Side-chain edits in a nanobody against a Bacteroidota plasmid stabilization protein

The target is a plasmid stabilization protein from Bacteroidota: MVTNNIEIVWTKPAQNQLREIYKYISKESIQNATRVINDLTHAVANIANHPEKHKIDQYKTDNDGTYRASEKHHFRVSYRNENQIIRILRIRHTKMNP

The starting nanobody, numbered sequentially along its chain, is: AVQLQASGGGFVQPGGSLRLSCAASGFTSSIHSMGWFRQAPGKEREFVSAINNLLGLTYYADSVKGRFTISRDNSKNTVYLQMNSLRAEDTATYYCAASRDVIGTGPSDFDYWGQGTQVTVSS

Predicted structure:
Amino acid sequence: MVTNNIEIVWTKPAQNQLREIYKYISKESIQNATRVINDLTHAVANIANHPEKHKIDQYKTDNDGTYRASEKHHFRVSYRNENQIIRILRIRHTKMNP
Amino acid sequence: AVQLQASGGGFVQPGGSLRLSCAASGFTSSIHSMGWFRQAPGKEREFVSAINNLLGLTYYADSVKGRFTISRDNSKNTVYLQMNSLRAEDTATYYCAASRDVIGTGPSDFDYWGQGTQVTVSS
Repeated sequence: MVTNNIEIVWTKPAQNQLREIYKYISKESIQNATRVINDLTHAVANIANHPEKHKIDQYKTDNDGTYRASEKHHFRVSYRNENQIIRILRIRHTKMNP
Repeated sequence: AVQLQASGGGFVQPGGSLRLSCAASGFTSSIHSMGWFRQAPGKEREFVSAINNLLGLTYYADSVKGRFTISRDNSKNTVYLQMNSLRAEDTATYYCAASRDVIGTGPSDFDYWGQGTQVTVSS
């Protein structure tokens, strides 16, 4: 019933990976890099509405059910939902190591 | 909702400097970019500068590069526009804007707008 005040925290590794994705795509198309980055961050913002809707991260060892993943534009966003804090852990291409 | 409060405008001679500030309040957790637009009478609102918090990137219109610097307070709720070497053509109402997008420079890319602050550059 209460869905407000869920905090999203971007870890340093996730921020670095987002920057690397931007740089990589920008070499061929700044317009596409912009679209992908904005779509990924909007998808992350929407996690707060339904934080347990996405699949449990199958690639996280010893997962107690708090590690989840969401996919957009062939990228997997891995996060951990702990109480009212969603921590963004990684962003990786779905054709690479999760 | 997000509210934006801009300040720091005023009168200045050509070659002078001003520093604008914009404080964001309300529900700011999804704001990833903040910036400035300006509008002179009879003209369309135009992009001046923006900064995003996730990529650490800054953007400038060609007309202000080298003269204006955008920066962000450590609090993450306030951005500044340091305007140096001001010219008569910089005269305009300056509007602070905020976006849920990380990267955007068009008016349609910004979701929230402040009231504006007047900058007048004249001898």

All structures and binding effects described here are predicted by computation, not measured in experiments.

The first variant, Leu55Gly+Arg100Gln, ranks worse than the starting design. Originally, Leu55 in the binder's CDR2 rests against target Leu18 and Arg19, with a backbone hydrogen bond to the latter, while Arg100 in CDR3 only grazes target His42. The variant cannot be placed reliably on the target. Losing the leucine side chain is the likelier cause, although the edits are not separated.

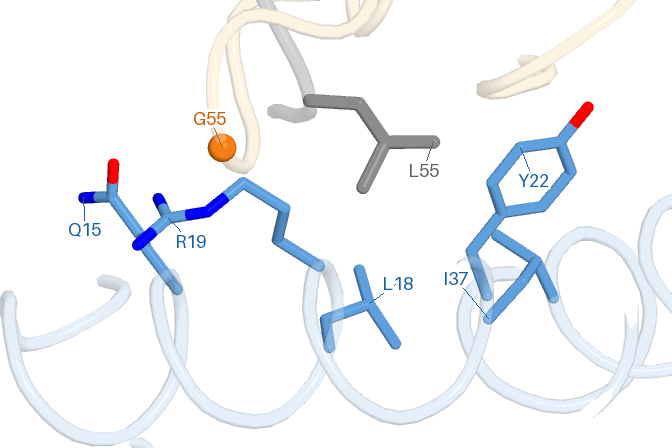
Leu55Gly near target Leu18, Arg19 and Tyr22, with the old side chain in gray, the new in orange and target residues in blue. Here and below, any dashes link polar atoms that lie close in one sampled model; the description keeps to bonds found in a majority of the models.

Leu55Ile leaves predicted affinity about the same, and the starting design remains the current lead. Isoleucine lies against target Leu18, Arg19 and Tyr22 but lacks the backbone hydrogen bond. Elsewhere, binder Phe27 gains contact with target Asn5, while binder Asp101 and Ile103 lose packing against target Asn38 and Ile37, respectively. These changes may roughly cancel.

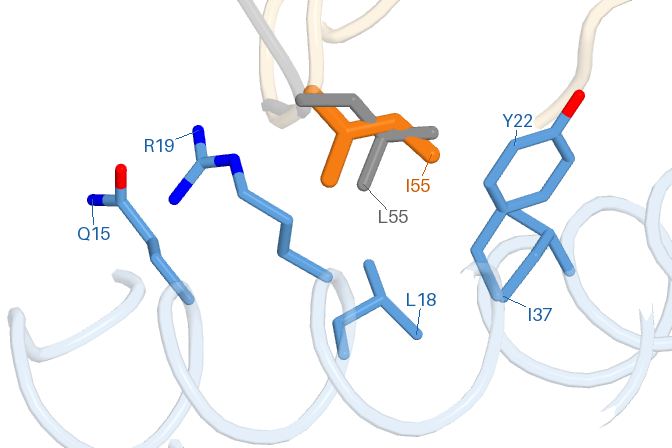
Leu55Ile beside target Leu18, Arg19 and Tyr22.

Leu55Tyr is predicted to diminish binding, and no dependable model of the complex emerges. The surface at target Leu18 and Arg19, which accepts leucine or isoleucine, may be a poor fit for a larger, rigid ring.

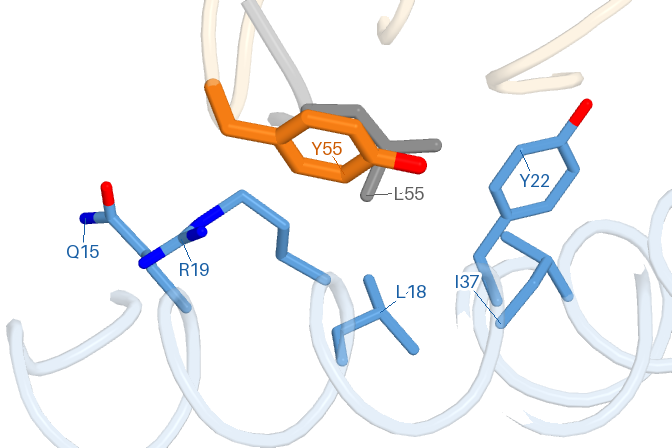
Leu55Tyr beside target Leu18, Arg19 and Tyr22.

With Leu54Gln+Ile103Lys, predicted affinity is lower. In the current lead, binder Leu54 sits against target Trp10, Gln15 and Leu18, and binder Ile103 against target Tyr22, Thr34 and Ile37. The variant's placement is uncertain. Both edits put polar groups on largely nonpolar surfaces, so either could be responsible.

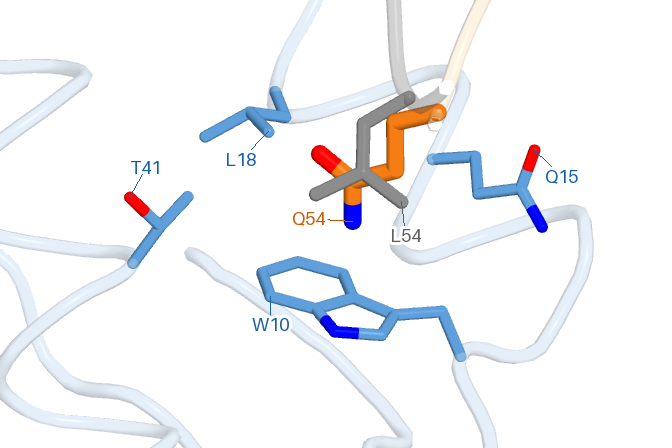
Leu54Gln, overlaid on the earlier design's pose, with target Trp10, Gln15 and Leu18.

Ser30Thr, in CDR1, ranks better and becomes the current lead. Serine has no persistent partner, whereas threonine brushes target Ile8 and Ala45. Binder Phe27 and Ser29 also gain contacts with target Asn5 and Glu7, respectively. The added methyl group may help settle the loop against this nonpolar patch.

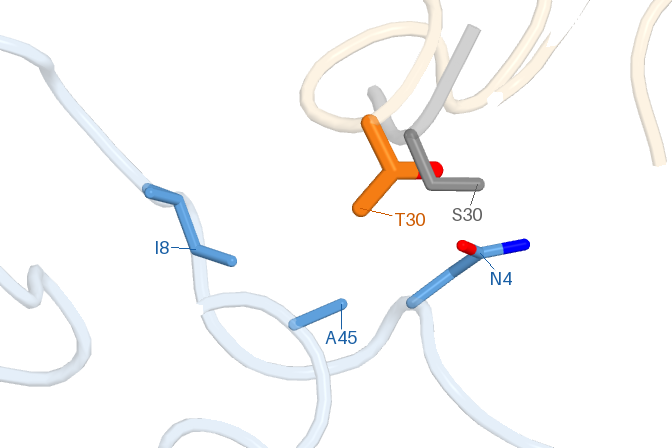
Ser30Thr with target Asn4, Ile8 and Ala45.

Leu55Val+Leu57Gln ranks far worse. In the current lead, both binder leucines touch target Tyr22, and Leu55 also covers target Leu18 and Arg19. The variant has no well-defined binding mode. A shorter side chain at 55 and a polar one at 57 plausibly erode this hydrophobic cluster.

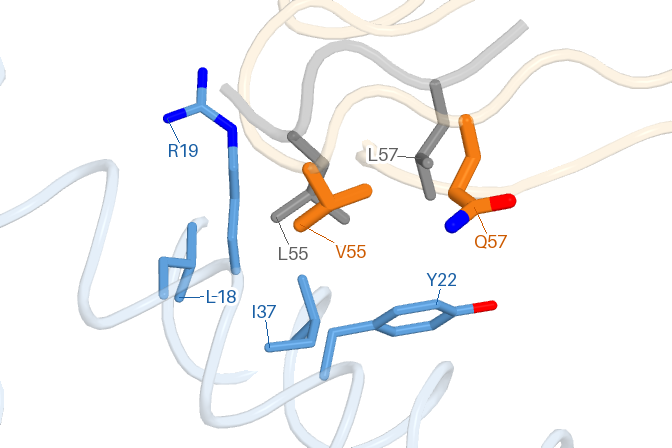
Leu55Val+Leu57Gln with target Leu18, Arg19 and Tyr22.

For Val102Tyr, predicted affinity is much lower. This CDR3 valine fits against target Ile37 and Thr41 while its backbone hydrogen-bonds to target Asn38. Tyrosine yields no reliable complex, which suggests too little room for a ring so close to the helix.

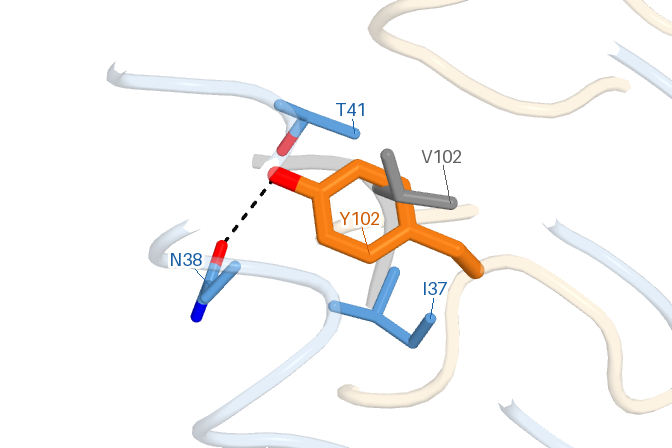
Val102Tyr with target Ile37, Asn38 and Thr41.

Gly56Glu is predicted to boost binding and is carried forward. The CDR2 glycine makes no lasting contact, but glutamate forms a salt bridge with target Arg19. The gain probably comes from adding a complementary charge beside the hydrophobic cluster while keeping its leucines.

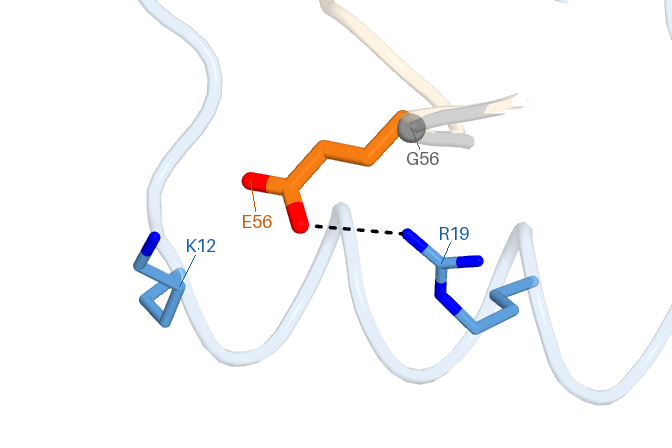
Gly56Glu with target Lys12 and Arg19.

Asp109Glu ranks worse and is not kept. Neither acid at this CDR3 position engages the target consistently, so the contacts do not explain the result.

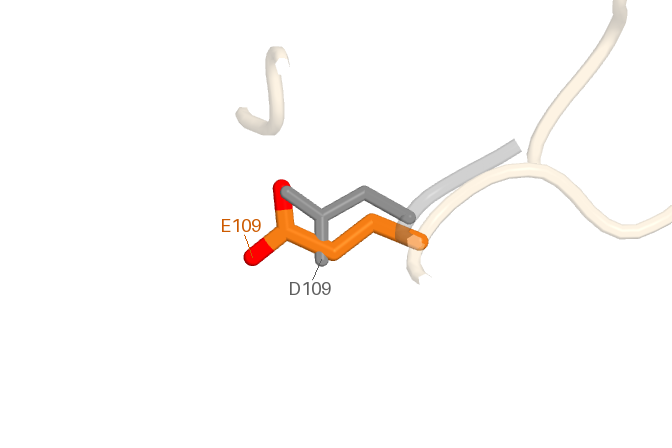
Asp109Glu, with no target residue near enough to draw.

Met34Val+Asp101Lys has higher predicted affinity and becomes the current lead. Binder residue 34 has no regular target contact in either form. At binder position 101, lysine keeps the packing against target Asn38 but gives up aspartate's hydrogen bond to target His42. Meanwhile, binder Glu56 gains a salt bridge to target Lys12. That indirect change may contribute, but neither edit can be credited alone.

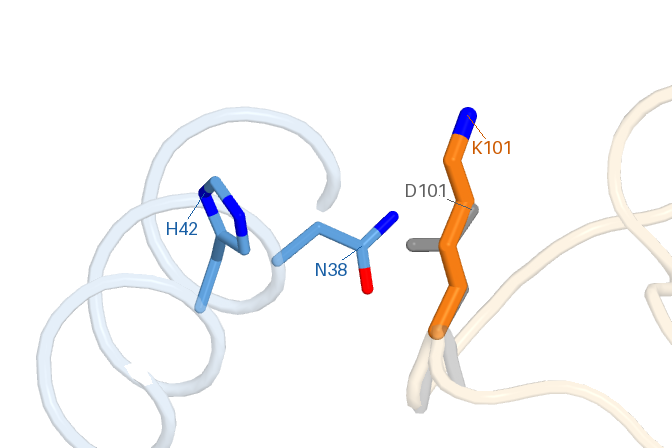
Asp101Lys with target Asn38 and His42.

Leu54Glu is predicted to diminish binding sharply. Leucine's contacts with target Trp10, Gln15 and Leu18 give way to an unresolved binding mode. Unlike the glutamate at binder position 56, this one would face a largely nonpolar patch, where burying a charge is likely to be costly.

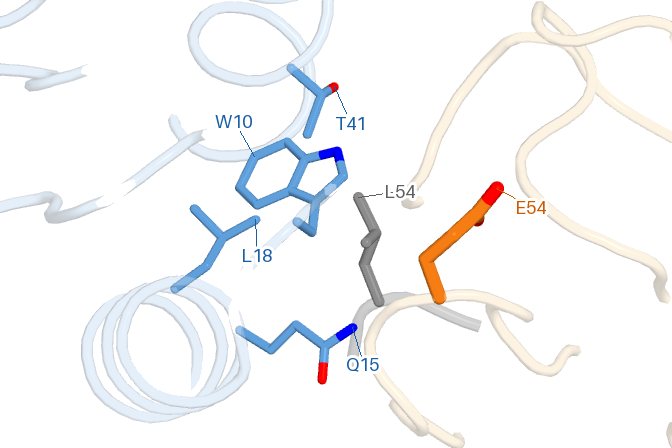
Leu54Glu with target Trp10, Gln15 and Leu18.

Leu57Ile+Ile103Tyr ranks worse than the current lead. Binder Ile57 preserves the contact with target Tyr22. Binder Tyr103 still touches target Thr34 and keeps the backbone hydrogen bond to target Asn38, but loses isoleucine's contact with Tyr22. The bridge from binder Glu56 to target Lys12 also disappears. Poorer packing around Tyr22 is a possible cause, though the edits are not tested separately.

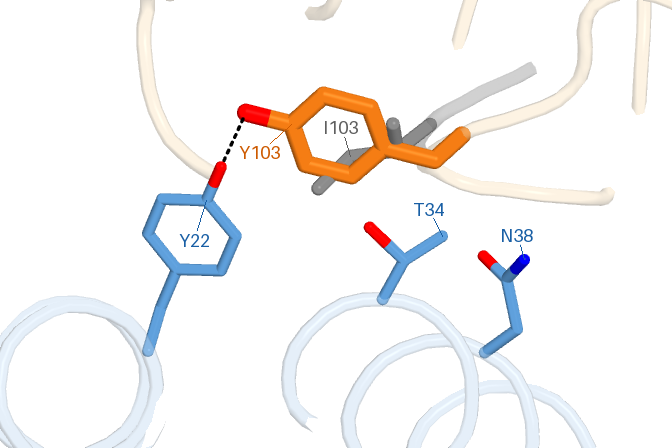
Ile103Tyr with target Tyr22, Thr34 and Asn38.

Ser29Met+Leu54Trp gives far lower predicted affinity. In the current lead, binder Ser29 touches target Ile8 and hydrogen-bonds to its backbone. The variant cannot be positioned with confidence. Methionine lacks serine's hydroxyl, and tryptophan may overfill the leucine's site beside target Trp10 and Leu18.

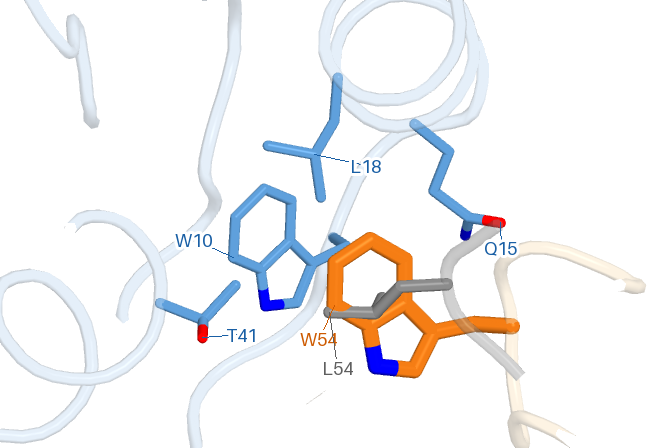
Leu54Trp, overlaid on the earlier design's pose, with target Trp10, Gln15 and Leu18.

Leu54Phe+Glu56Leu ranks far worse, with no trustworthy arrangement of the two chains. Leucine at binder position 56 cannot form glutamate's salt bridges to target Lys12 and Arg19, and phenylalanine at 54 may crowd target Trp10. Either effect, or both, could account for the drop.

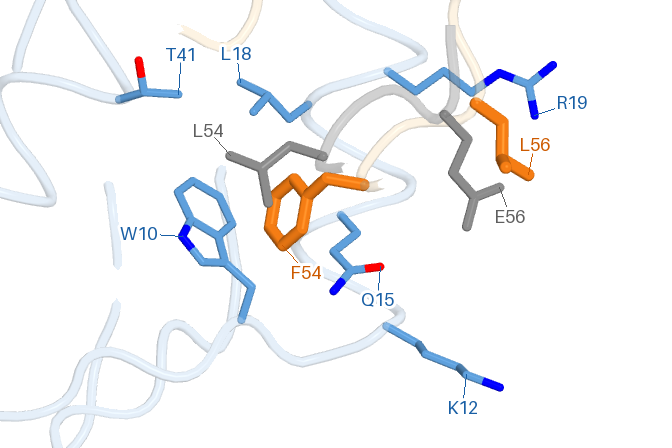
Leu54Phe+Glu56Leu with target Trp10, Lys12, Leu18 and Arg19.

Glu56Trp+Ile103Ser is predicted to diminish binding greatly, and its bound geometry is unclear. Tryptophan removes the charge that pairs with target Lys12 and Arg19, while serine is probably too small and polar to replace isoleucine against target Tyr22 and Thr34.

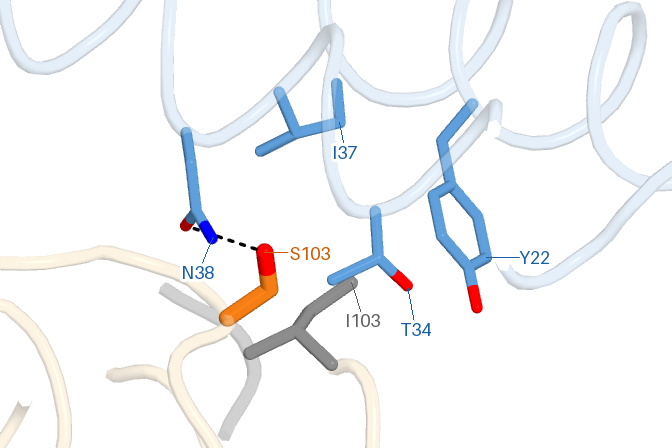
Ile103Ser with target Tyr22, Thr34, Ile37 and Asn38.

With Thr30Met+Val102Tyr, predicted affinity is far lower. In the current lead, binder Thr30 rests on target Ala45, and binder Val102 on target Ile37 and Thr41. The variant finds no convincing placement. Val102Tyr alone is already strongly unfavorable in an earlier design, so little can be inferred about methionine at 30.

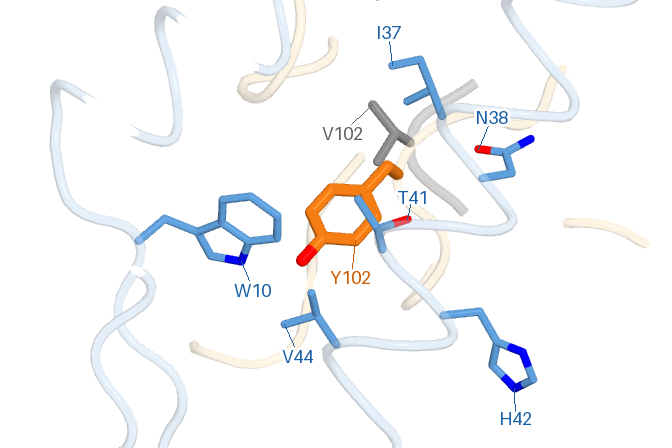
Val102Tyr, overlaid on the earlier design's pose, with target Ile37, Asn38 and Thr41.

Asn53Asp+Arg100His ranks better, and both edits are kept. Binder residue 53 only skims target Gln15 before and after, and binder residue 100 has no stable partner in either design. Binder Glu56 loses its bridge to target Lys12 but retains the one to target Arg19. These contacts do not account for the improvement.

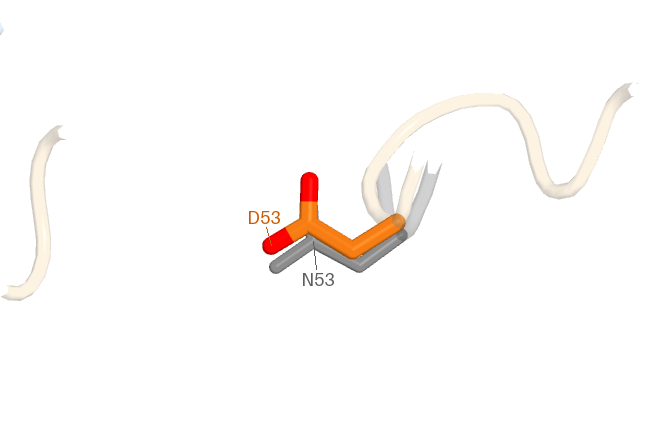
Asn53Asp, with no target residue near enough to draw.

The best design overall carries Ser30Thr+Met34Val+Asn53Asp+Gly56Glu+Arg100His+Asp101Lys, ranks far better than the start and has a confidently predicted interface. Its sequence is: AVQLQASGGGFVQPGGSLRLSCAASGFTSTIHSVGWFRQAPGKEREFVSAINDLLELTYYADSVKGRFTISRDNSKNTVYLQMNSLRAEDTATYYCAASHKVIGTGPSDFDYWGQGTQVTVSS

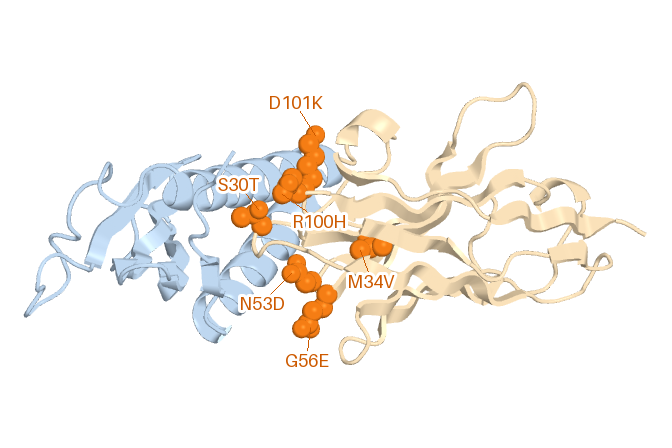
The final complex, with the target in pale blue, the binder in pale orange and side chains that differ from the start as orange spheres.

The predictions favor a binder that lays medium-sized aliphatic side chains against the target's helices. In CDR2, Leu54 covers target Trp10, Gln15 and Leu18, Leu55 covers target Leu18, Arg19 and Tyr22, and Leu57 adds to the contact with Tyr22. Isoleucine serves about equally well at 55. In CDR3, Val102 meets target Ile37 and Thr41, Ile103 meets target Tyr22 and Thr34, and both hydrogen-bond through their backbones to target Asn38, which binder Lys101 also touches.

Around this core, the predictions favor glutamate at binder position 56, opposite target Arg19, and small hydroxyl-bearing residues in CDR1, with Ser29 at target Ile8 and Thr30 at target Ala45. They disfavor a negative charge at binder position 54 and tyrosine at 55 or 102. On the weaker evidence of paired edits, they also argue against glutamine or aromatic rings at 54, shorter side chains at 55, a polar residue at 57, loss of the acid at 56, and lysine, serine or tyrosine in place of Ile103.